Target: NRDE family protein, from Gammaproteobacteria (the sequence may be one domain of it): MCTLSWVYHGNNHYEVYFNRDEQRSRLPALEPQSVLIDGVHCLMPIDPVGGGSWISTNEHGVTVCLLNFYQGMTPNGELTSRGLIIKRLASSCSSQTVDSRLLDMDLSSFAPFTVVSFDTRRTANETVLWTWDGEQLRRSHAFAPIVSAAMHFEEARQYRLKLFNELITTMPDQEVGRLFHQTYDANYPHLSPLMERNDARTVSFTSVVVSSSKQEMNYQSIDNHRNVDFRTSLSCLKNDIVEQGVFK
Starting nanobody, numbered sequentially along the chain shown: QVQLVESGGGSVQAGGSLRLSCAASGNTDIIFAYGWFRQAPGKEREGVAALVTPKGTTYYADSVKGRFTVSLDNAKNTVYLQMNSLKPEDTALYYCAASTTYKKGKLLDPELYNYWGQGTQVTVSA

Predicted complex (target, then binder):
């Protein structure tokens, strides 16, 4: 289960925010790693289950997100980890390349998913998502927030949509994403963007800032006893990758 | 919502050529595929040609391969069917179709397509 939102600021500048929800039994993800894929430097956290990810950003200023699409039909037989979709898309030089790569993939072994891509040459109105439902791939217009939930989907979607729209009308644009993704309502913990259930919870918050010269990934691992922040960046003029640290 | 308007149909003698046009409007940025279909009297609608956007990969029915060419003008959101070396058996009502979905191996299947034009008649005389 996950929640995704974003904002385009113009001038080749956007921000992406991602809450990852996982079963309490699942191994923690690794903090963002610098990986080189097809000659392109990428940043992504690593899910040790399958070695994939759910979010990446790269030196071309392309960000790709994946959410589970629980309303689709899971194929019969052996499943390939959906996190490998991110690794196959992470080096894309544009959202058009993301589209063409998805078309060239054999998706028949993947459980259903939604992919959203972000690119400095696009605007909010030009954001497209791809949904694999287990049988066919669909393009749709993407509107923040995007909610992925196996249970209480419509209730969670309506709650989070209402909250997001209230924040848009009452808060500065640059505050909305952080406030939205950090909201915990003790009366409705299962509907909150910062989600809590007996079997699952929000385990991380990721924010990506992309401008014409810089790509940064800020990762907050959320556990029972401590939160740890990581900041990793790429330089458009260099392939230097700054190792983690806590930054303000 | 996508709207499709065909034009360019007419009558031609065997061996001749026609170019069909289909102007697309509305939410065209999410269209995955354009298709051309035809239906002769007393027959089922059959796929003729398809084009996947924006990559431009094309698919053809065996009966028209080498004679027909599908293309897209992105600036005009207009898909074309160039029909050369026409035969009397090409006589049919030709439909433009669009889909926001992609399914490998199904680009000539009318069930993939959720937007349809009204059709344009092509008649090929012996």
């Amino acid at each position: 289960m996950c929640t995704l939102s974003w904002v385009y600021h113009g001038n080749n500048h956007y921000e992406v925010y991602f809450n990852r929800d996982e079963q309490r039994s699942r191994l923690p993800a690794l903090e963002p790693q610098s990986v080189l894929i097809d000659g392109v430097h990428c940043l992504m956290p690593i899910d040790p289950v399958g070695g994939g990810s759910w979010i990446s950003t790269n030196e071309h200023g392309v960000t790709v997100c994946l959410l589970n699409f629980y309303q689709g039909m899971t194929p019969n037989g052996e499943l390939t980890s959906r996190g490998l979709i991110i690794k196959r898309l992470a080096s894309s030089c544009s959202s058009q390349t993301v589209d063409s790569r998805l078309l060239d993939m054999d998706l028949s072994s993947f459980a259903p998913f939604t992919v959203v891509s972000f690119d400095t040459r696009r605007t909010a109105n030009e954001t497209v998502l791809w949904t694999w439902d287990g049988e066919q791939l669909r393009r749709s217009h993407a509107f923040a927030p995007i909610v992925s939930a196996a249970m209480h989907f419509e209730e969670a979607r309506q709650y989070r949509l209402k909250l997001f729209n209230e924040l848009i009308t009452t808060m500065p644009d640059q505050e909305v994403g952080r406030l939205f993704h950090q909201t915990y309502d003790a009366n409705y913990p299962h509907l909150s963007p910062l989600m809590e259930r007996n079997d699952a919870r929000t385990v991380s918050f990721t924010s990506v800032v992309v401008s014409s010269s810089k790509q940064e990934m800020n990762y907050q691992s959320i556990d029972n006893h401590r939160n740890v922040d990581f900041r990793t960046s790429l330089s458009c003029l260099k392939n230097d990758i700054v190792e983690q640290g806590v930054f303000k | 919502q996508v709207q499709l308007v065909e034009s360019g149909g007419g009558s031609v003698q065997a061996g001749g050529s026609l170019r069909l046009s289909c102007a697309a409007s509305g939410n065209t940025d999410i269209i995955f595929a354009y298709g051309w279909f035809r239906q002769a009297p007393g027959k089922e609608r059959e796929g003729v040609a398809a084009l996947v956007t924006p990559k431009g990969t094309t698919y053809y029915a065996d009966s028209v391969k080498g004679r027909f060419t599908v293309s897209l003008d992105n600036a005009k959101n207009t898909v074309y069917l160039q029909m050369n070396s026409l035969k009397p058996e090409d006589t049919a009502l030709y439909y433009c179709a669009a889909s926001t979905t992609y399914k490998k191996g199904k680009l000539l299947d009318p069930e993939l397509y959720n937007y349809w034009g009204q059709g344009t008649q092509v008649t090929v005389s012996a």

Every rise, fall or lack of change described here, like every structure, is a computed estimate and not a laboratory measurement.

## Candidate 1: Ile30Gln with Thr101His

Q: The starting design is the first incumbent. What happens when Ile30Gln in CDR1 and Thr101His in CDR3 are made together?

A: The pair is predicted to diminish binding strongly, so the incumbent stays. In the incumbent, the binder's Ile30 lies against the target's Arg139, Ser140 and His141, while Thr101 touches Gln136 and Arg138. The candidate has no reliably modelled interface to compare. Swapping greasy Ile30 for polar Gln may cost some of that packing, but the two changes cannot be separated.

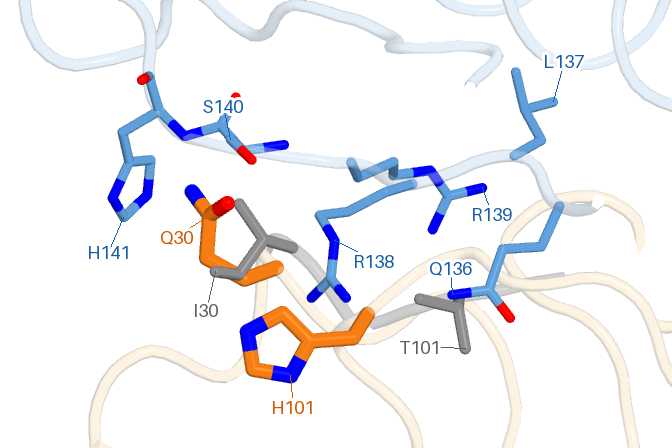
Ile30Gln and Thr101His laid onto the incumbent's pose, old side chains gray and new ones orange, with target residues Gln136 to His141 in blue. These views use one predicted model apiece and draw its polar contacts as dashes; some don't hold up in repeat predictions, and the text doesn't count them.

## Candidate 2: Lys55Asn

Q: Lys55 sits in CDR2. How does the design fare with Lys55Asn?

A: Predicted affinity falls sharply, and Lys55 is kept. This lysine forms a salt bridge with the target's Asp104, on a helix. Asn is shorter and uncharged, so it cannot replace that ionic partnership, which probably contributes to the loss. The candidate's own contacts are too uncertain to read.

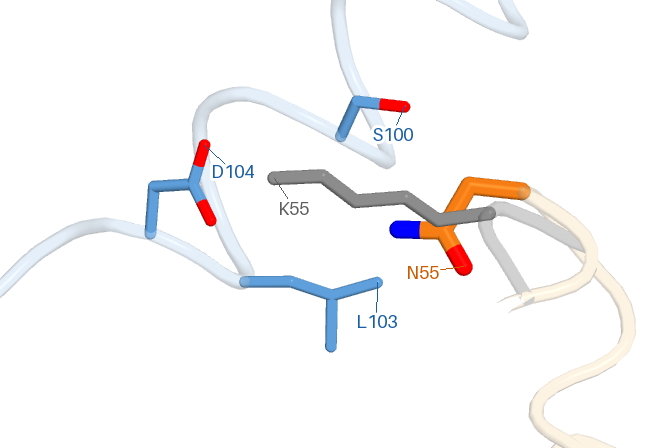
Lys55Asn, with target residues Ser100, Leu103 and Asp104.

## Candidate 3: Ile30Ser with Tyr102Phe

Q: What if Ile30Ser in CDR1 is combined with Tyr102Phe in CDR3?

A: This candidate is expected to be a much weaker binder, and the incumbent is unchanged. Before the changes, Ile30 packs against Arg139, Ser140 and His141 of the target; Tyr102 packs on Leu103 and pairs backbone to backbone with Leu137. No trustworthy interface is modelled afterwards. Ser offers far less hydrophobic surface than Ile, a plausible part of the problem, though the share due to Phe102 remains unknown.

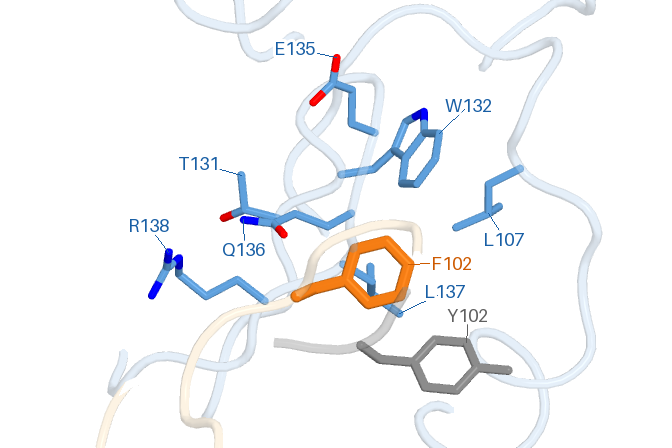
Tyr102Phe laid onto the incumbent's pose, with target residues including Gln136, Leu137 and Arg138.

## Candidate 4: Pro54Asp

Q: Pro54 is near the tip of CDR2. What does a negative charge do there, in Pro54Asp?

A: It is predicted to diminish binding by a large margin, so Pro54 remains. Pro54 makes only slight contact with the target's Asp99 and Arg139. Asp might have suited Arg139, but it also brings a negative charge near Asp99, and repulsion there is a possible reason for the fall. The model gives no dependable new contacts to test this.

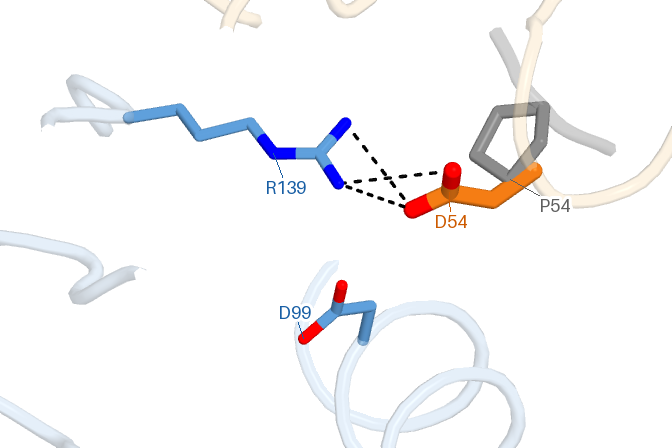
Pro54Asp, with target residues Asp99 and Arg139.

## Candidate 5: Pro54Tyr

Q: And a large aromatic side chain at the same place, Pro54Tyr?

A: Predicted affinity rises clearly, and this candidate becomes the incumbent. Where Pro54 made only slight contact, Tyr54 packs against the target's Gln96, Asp99 and Arg139. There is a price: Val52 no longer packs on Leu103, and the backbone of Thr53 loses its hydrogen bond to Arg139, although the Thr53 side chain keeps its own. The broader aromatic surface likely outweighs these losses.

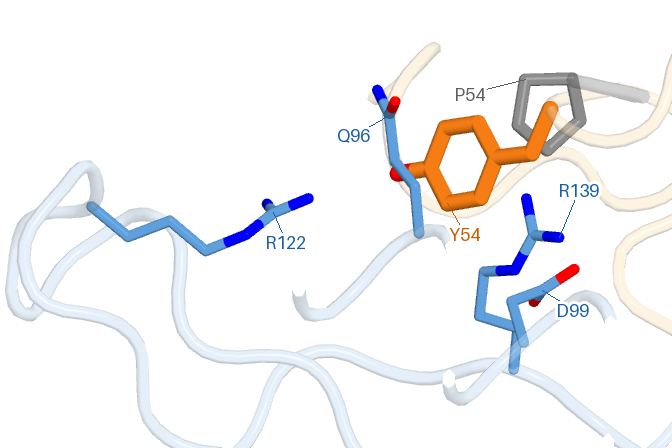
Pro54Tyr, with target residues Gln96, Asp99, Arg122 and Arg139.

## Candidate 6: Tyr54Pro with Thr101Ile

Q: With Tyr54 now in the incumbent, what follows from Tyr54Pro plus Thr101Ile in CDR3?

A: The candidate is expected to be a far weaker binder, and the incumbent keeps Tyr54 and Thr101. Tyr54 had been packing on the target's Gln96, Asp99 and Arg139, and Thr101 on Gln136 and Arg138. Returning to the smaller Pro probably gives up aromatic packing. The new interface is not modelled with confidence, and what Ile101 adds to the fall cannot be told.

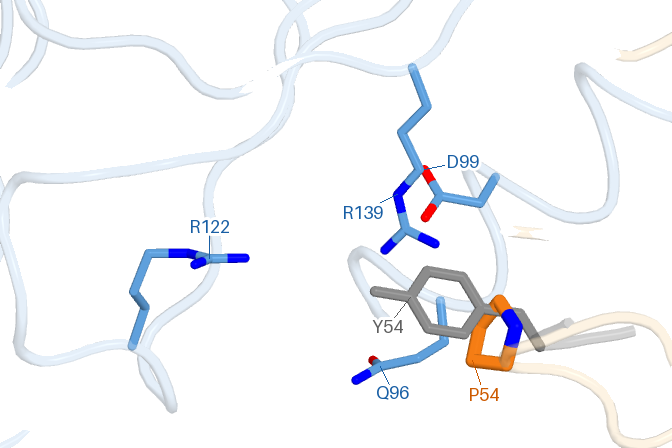
Tyr54Pro, with target residues Gln96, Asp99, Arg122 and Arg139.

## Candidate 7: Ile30Lys with Ile31Asp

Q: How does CDR1 tolerate two charged side chains at once, Ile30Lys and Ile31Asp?

A: Poorly: predicted affinity drops by a large amount, and both isoleucines stay. Ile30 packs on the target's Arg139, Ser140 and His141, while the backbone of Ile31 hydrogen-bonds to Arg139. Lys30 would place a positive charge beside Arg139, which may be unfavorable. With no reliable pose, and two changes made together, neither can be singled out.

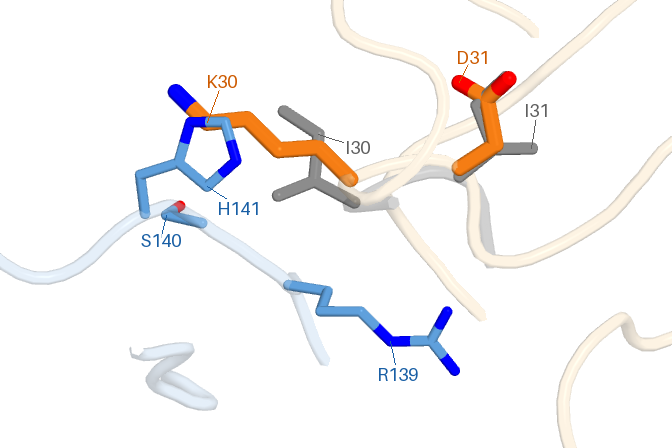
Ile30Lys and Ile31Asp laid onto the incumbent's pose, with target residues Arg139, Ser140 and His141.

## Candidate 8: Phe32Tyr with Leu112His

Q: Phe32 is in CDR1 and Leu112 in CDR3. What is the effect of Phe32Tyr with Leu112His?

A: The pair is predicted to diminish binding, and the incumbent holds. Phe32 packs on the target's Asp99, Leu103, Trp130, Leu137, Arg138 and Arg139. Tyr32 retains nearly all of this and gains a hydrogen bond to Asp99, while residue 112 grazes Gln136 both before and after. The contacts therefore do not explain the result.

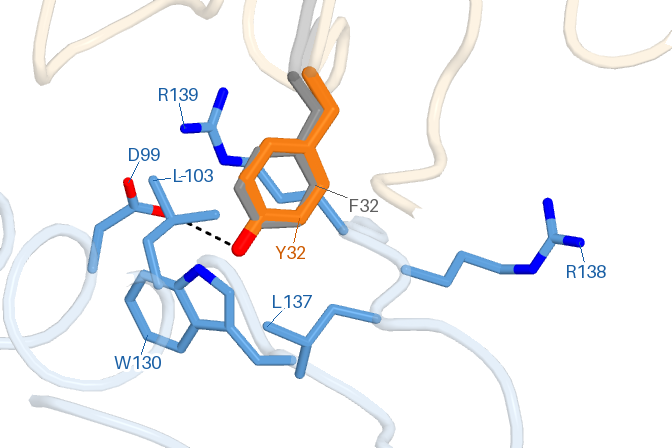
Phe32Tyr, with target residues Asp99, Leu103, Trp130, Leu137, Arg138 and Arg139.

## Candidate 9: Phe32Leu with Thr101Ile

Q: What if Phe32 gives way to a hydrophobic but non-aromatic residue, Phe32Leu, alongside Thr101Ile?

A: Predicted affinity falls steeply, so neither change is carried forward. Leu32 still touches the target's Trp130 and Arg139 but loses Asp99, Leu103, Leu137 and Arg138. Ile101 keeps Thr101's contacts with Gln136 and Arg138. Around them, hydrogen bonds to Arg139 are reshuffled: Ile31 and Thr53 lose theirs, while Asp29 and Tyr54 gain one each. Lys55 also packs on Asp104, and Tyr54 leaves Gln96. The smaller, non-aromatic Leu32 is a likely contributor, though not an isolated one.

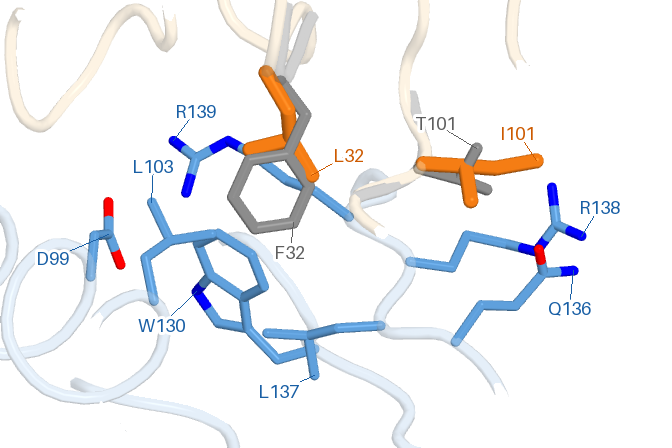
Phe32Leu and Thr101Ile, with target residues including Leu103, Trp130, Gln136 and Arg139.

## Candidate 10: Phe32Asn with Lys103His

Q: And a small polar residue in CDR1, Phe32Asn, with Lys103His in CDR3?

A: This is expected to be a much weaker binder, and the incumbent is kept. Phe32 fills a largely hydrophobic site around the target's Leu103, Trp130 and Leu137, and Lys103 packs on Gln136. Asn is polar and has no aromatic ring, a probable handicap at this site. The model cannot place the new interface reliably, and the effect of His103 is unresolved.

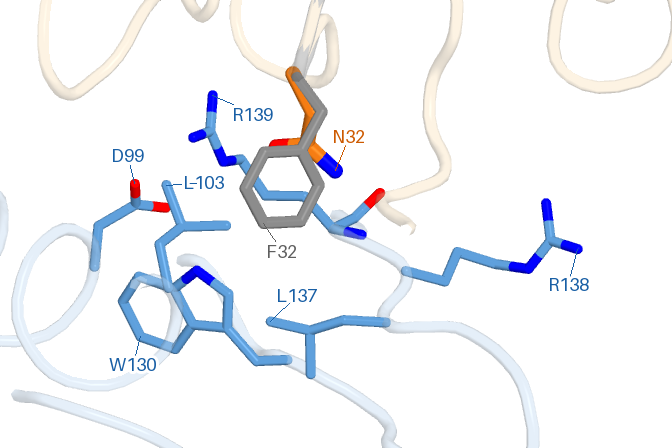
Phe32Asn laid onto the incumbent's pose, with target residues including Leu103, Trp130 and Leu137.

## Candidate 11: Thr53Ser

Q: Thr53Ser in CDR2 removes one methyl group and leaves the hydroxyl. Does that matter?

A: It is predicted to diminish binding, so Thr53 stays. Thr53 hydrogen-bonds to the target's Arg139; Ser53 is only just within reach of Arg139, and that bond is gone from the model. Its loss is the likeliest reason for the fall, even though Ser could in principle form a similar one.

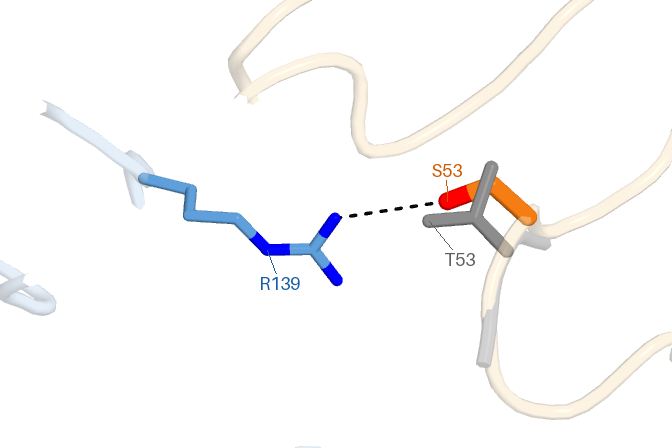
Thr53Ser, with target residue Arg139.

## Candidate 12: Ile30Leu

Q: Ile30Leu exchanges one hydrophobic side chain for another of equal size. How does it fare?

A: Predicted affinity falls, and Ile30 is retained. Both residues pack on the same target trio, Arg139, Ser140 and His141, so the listed contacts give no explanation. The two side chains branch differently, and a subtler difference in fit is possible.

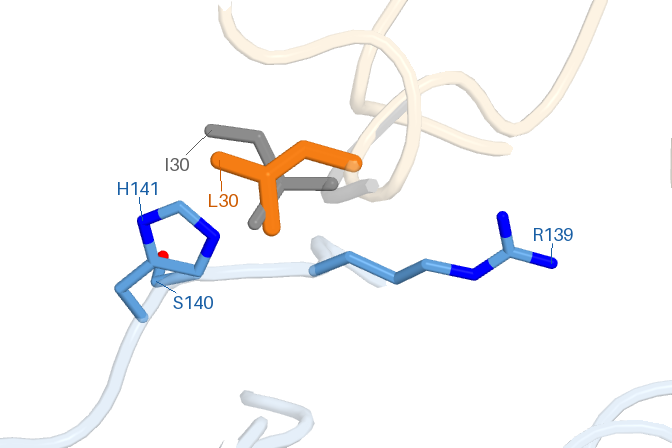
Ile30Leu, with target residues Arg139, Ser140 and His141.

## Candidate 13: Phe32Tyr

Q: What does Phe32Tyr do without any accompanying change?

A: The candidate is expected to be a much weaker binder, and Phe32 remains. Tyr32 keeps every target contact of Phe32 and adds a hydrogen bond to Asp99, while Lys55 gains packing on Ser100. On contacts alone this should look like an improvement. Perhaps the added hydroxyl is poorly suited to a mostly hydrophobic site, but the model does not show why.

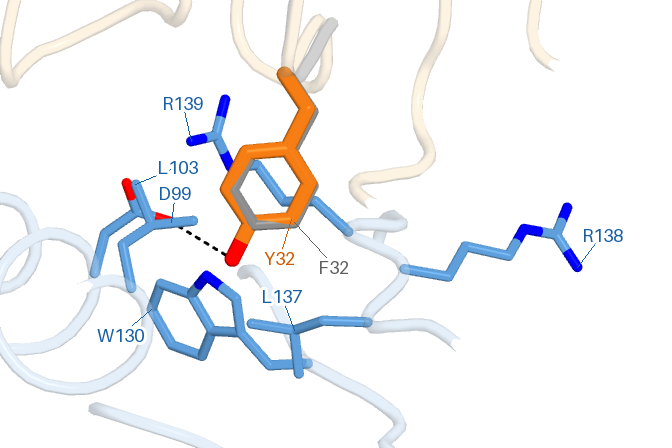
Phe32Tyr as a single change, with target residues including Asp99, Leu103 and Trp130.

## Candidate 14: Tyr54Trp with Thr101Val

Q: What comes of a larger aromatic in CDR2, Tyr54Trp, together with Thr101Val in CDR3?

A: The pair is predicted to boost binding clearly and becomes the incumbent. Trp54 keeps Tyr54's contacts with the target's Gln96, Asp99 and Arg139 and adds Ser95, Arg122 and Trp130. Val101 touches the same Gln136 and Arg138 as Thr101 did. The wider aromatic surface of Trp54 is a reasonable explanation, but Val101 may also contribute.

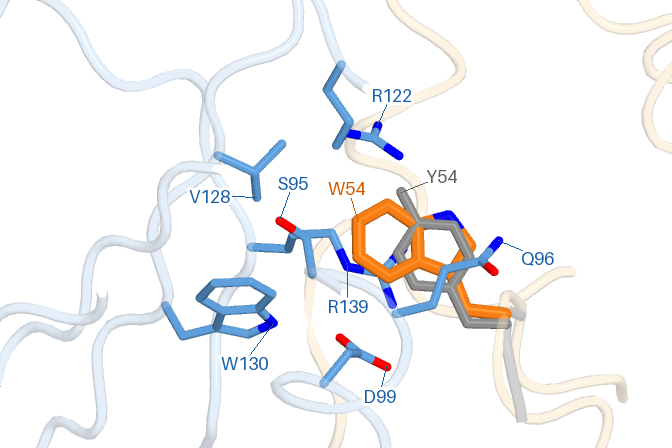
Tyr54Trp, with target residues including Gln96, Asp99, Arg122, Trp130 and Arg139.

## Candidate 15: Val101Ile with Tyr102Asn

Q: Starting from Trp54 and Val101, what do Val101Ile and Tyr102Asn do to CDR3?

A: Predicted affinity falls heavily, and the incumbent stands. Val101 packs on the target's Gln136 and Arg138; Tyr102 packs on Leu103 and pairs through its backbone with Leu137. Asn102 lacks the aromatic ring, which may weaken the packing on Leu103. No dependable interface is modelled, and the two changes are not separated.

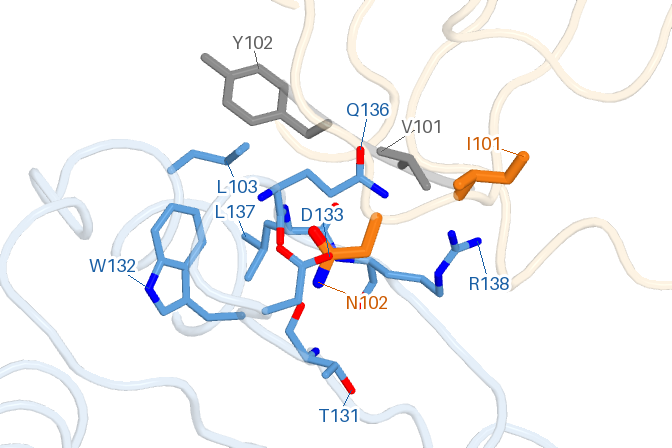
Val101Ile and Tyr102Asn laid onto the incumbent's pose, with target residues including Leu103, Gln136, Leu137 and Arg138.

## The best design and what it teaches

The overall best is candidate 14, which differs from the starting design by Pro54Trp and Thr101Val and is predicted to bind far more strongly.

Final design: QVQLVESGGGSVQAGGSLRLSCAASGNTDIIFAYGWFRQAPGKEREGVAALVTWKGTTYYADSVKGRFTVSLDNAKNTVYLQMNSLKPEDTALYYCAASTVYKKGKLLDPELYNYWGQGTQVTVSA

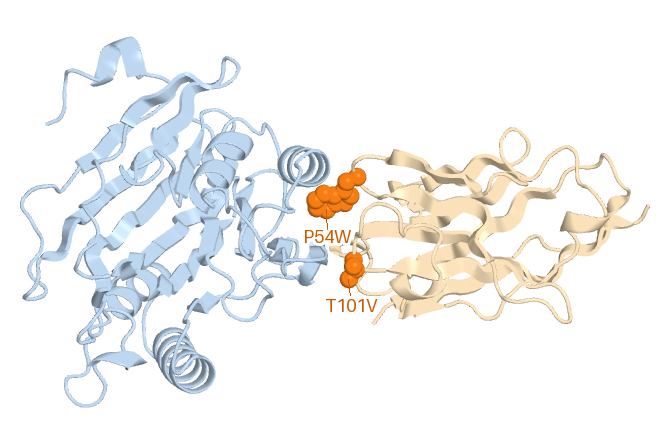
The whole final complex, target pale blue and binder pale orange, with the changed side chains, Trp54 and Val101, as orange spheres.

The predictions favor a large aromatic at position 54, able to spread over the target's Gln96, Asp99 and Arg139; Pro and Asp both do worse there. Position 32 favors Phe, set among Leu103, Trp130 and Leu137: Tyr does worse even with an extra hydrogen bond, and Leu and Asn fall in paired changes. Position 30 favors Ile, since even Leu is predicted to be weaker, and its polar or charged replacements fail only in combinations.

Lys55 is best kept positive to face Asp104, and Thr53 is best kept for its hydrogen bond to Arg139. Tyr102 is worth preserving, though it was never tested alone. Position 101 is less settled: Val appears in the best design, while His and Ile appear only in weaker pairs. On this target, then, avoid trading hydrophobic packing for polarity, losing the charge opposite Asp104, or judging a change by its contact list alone.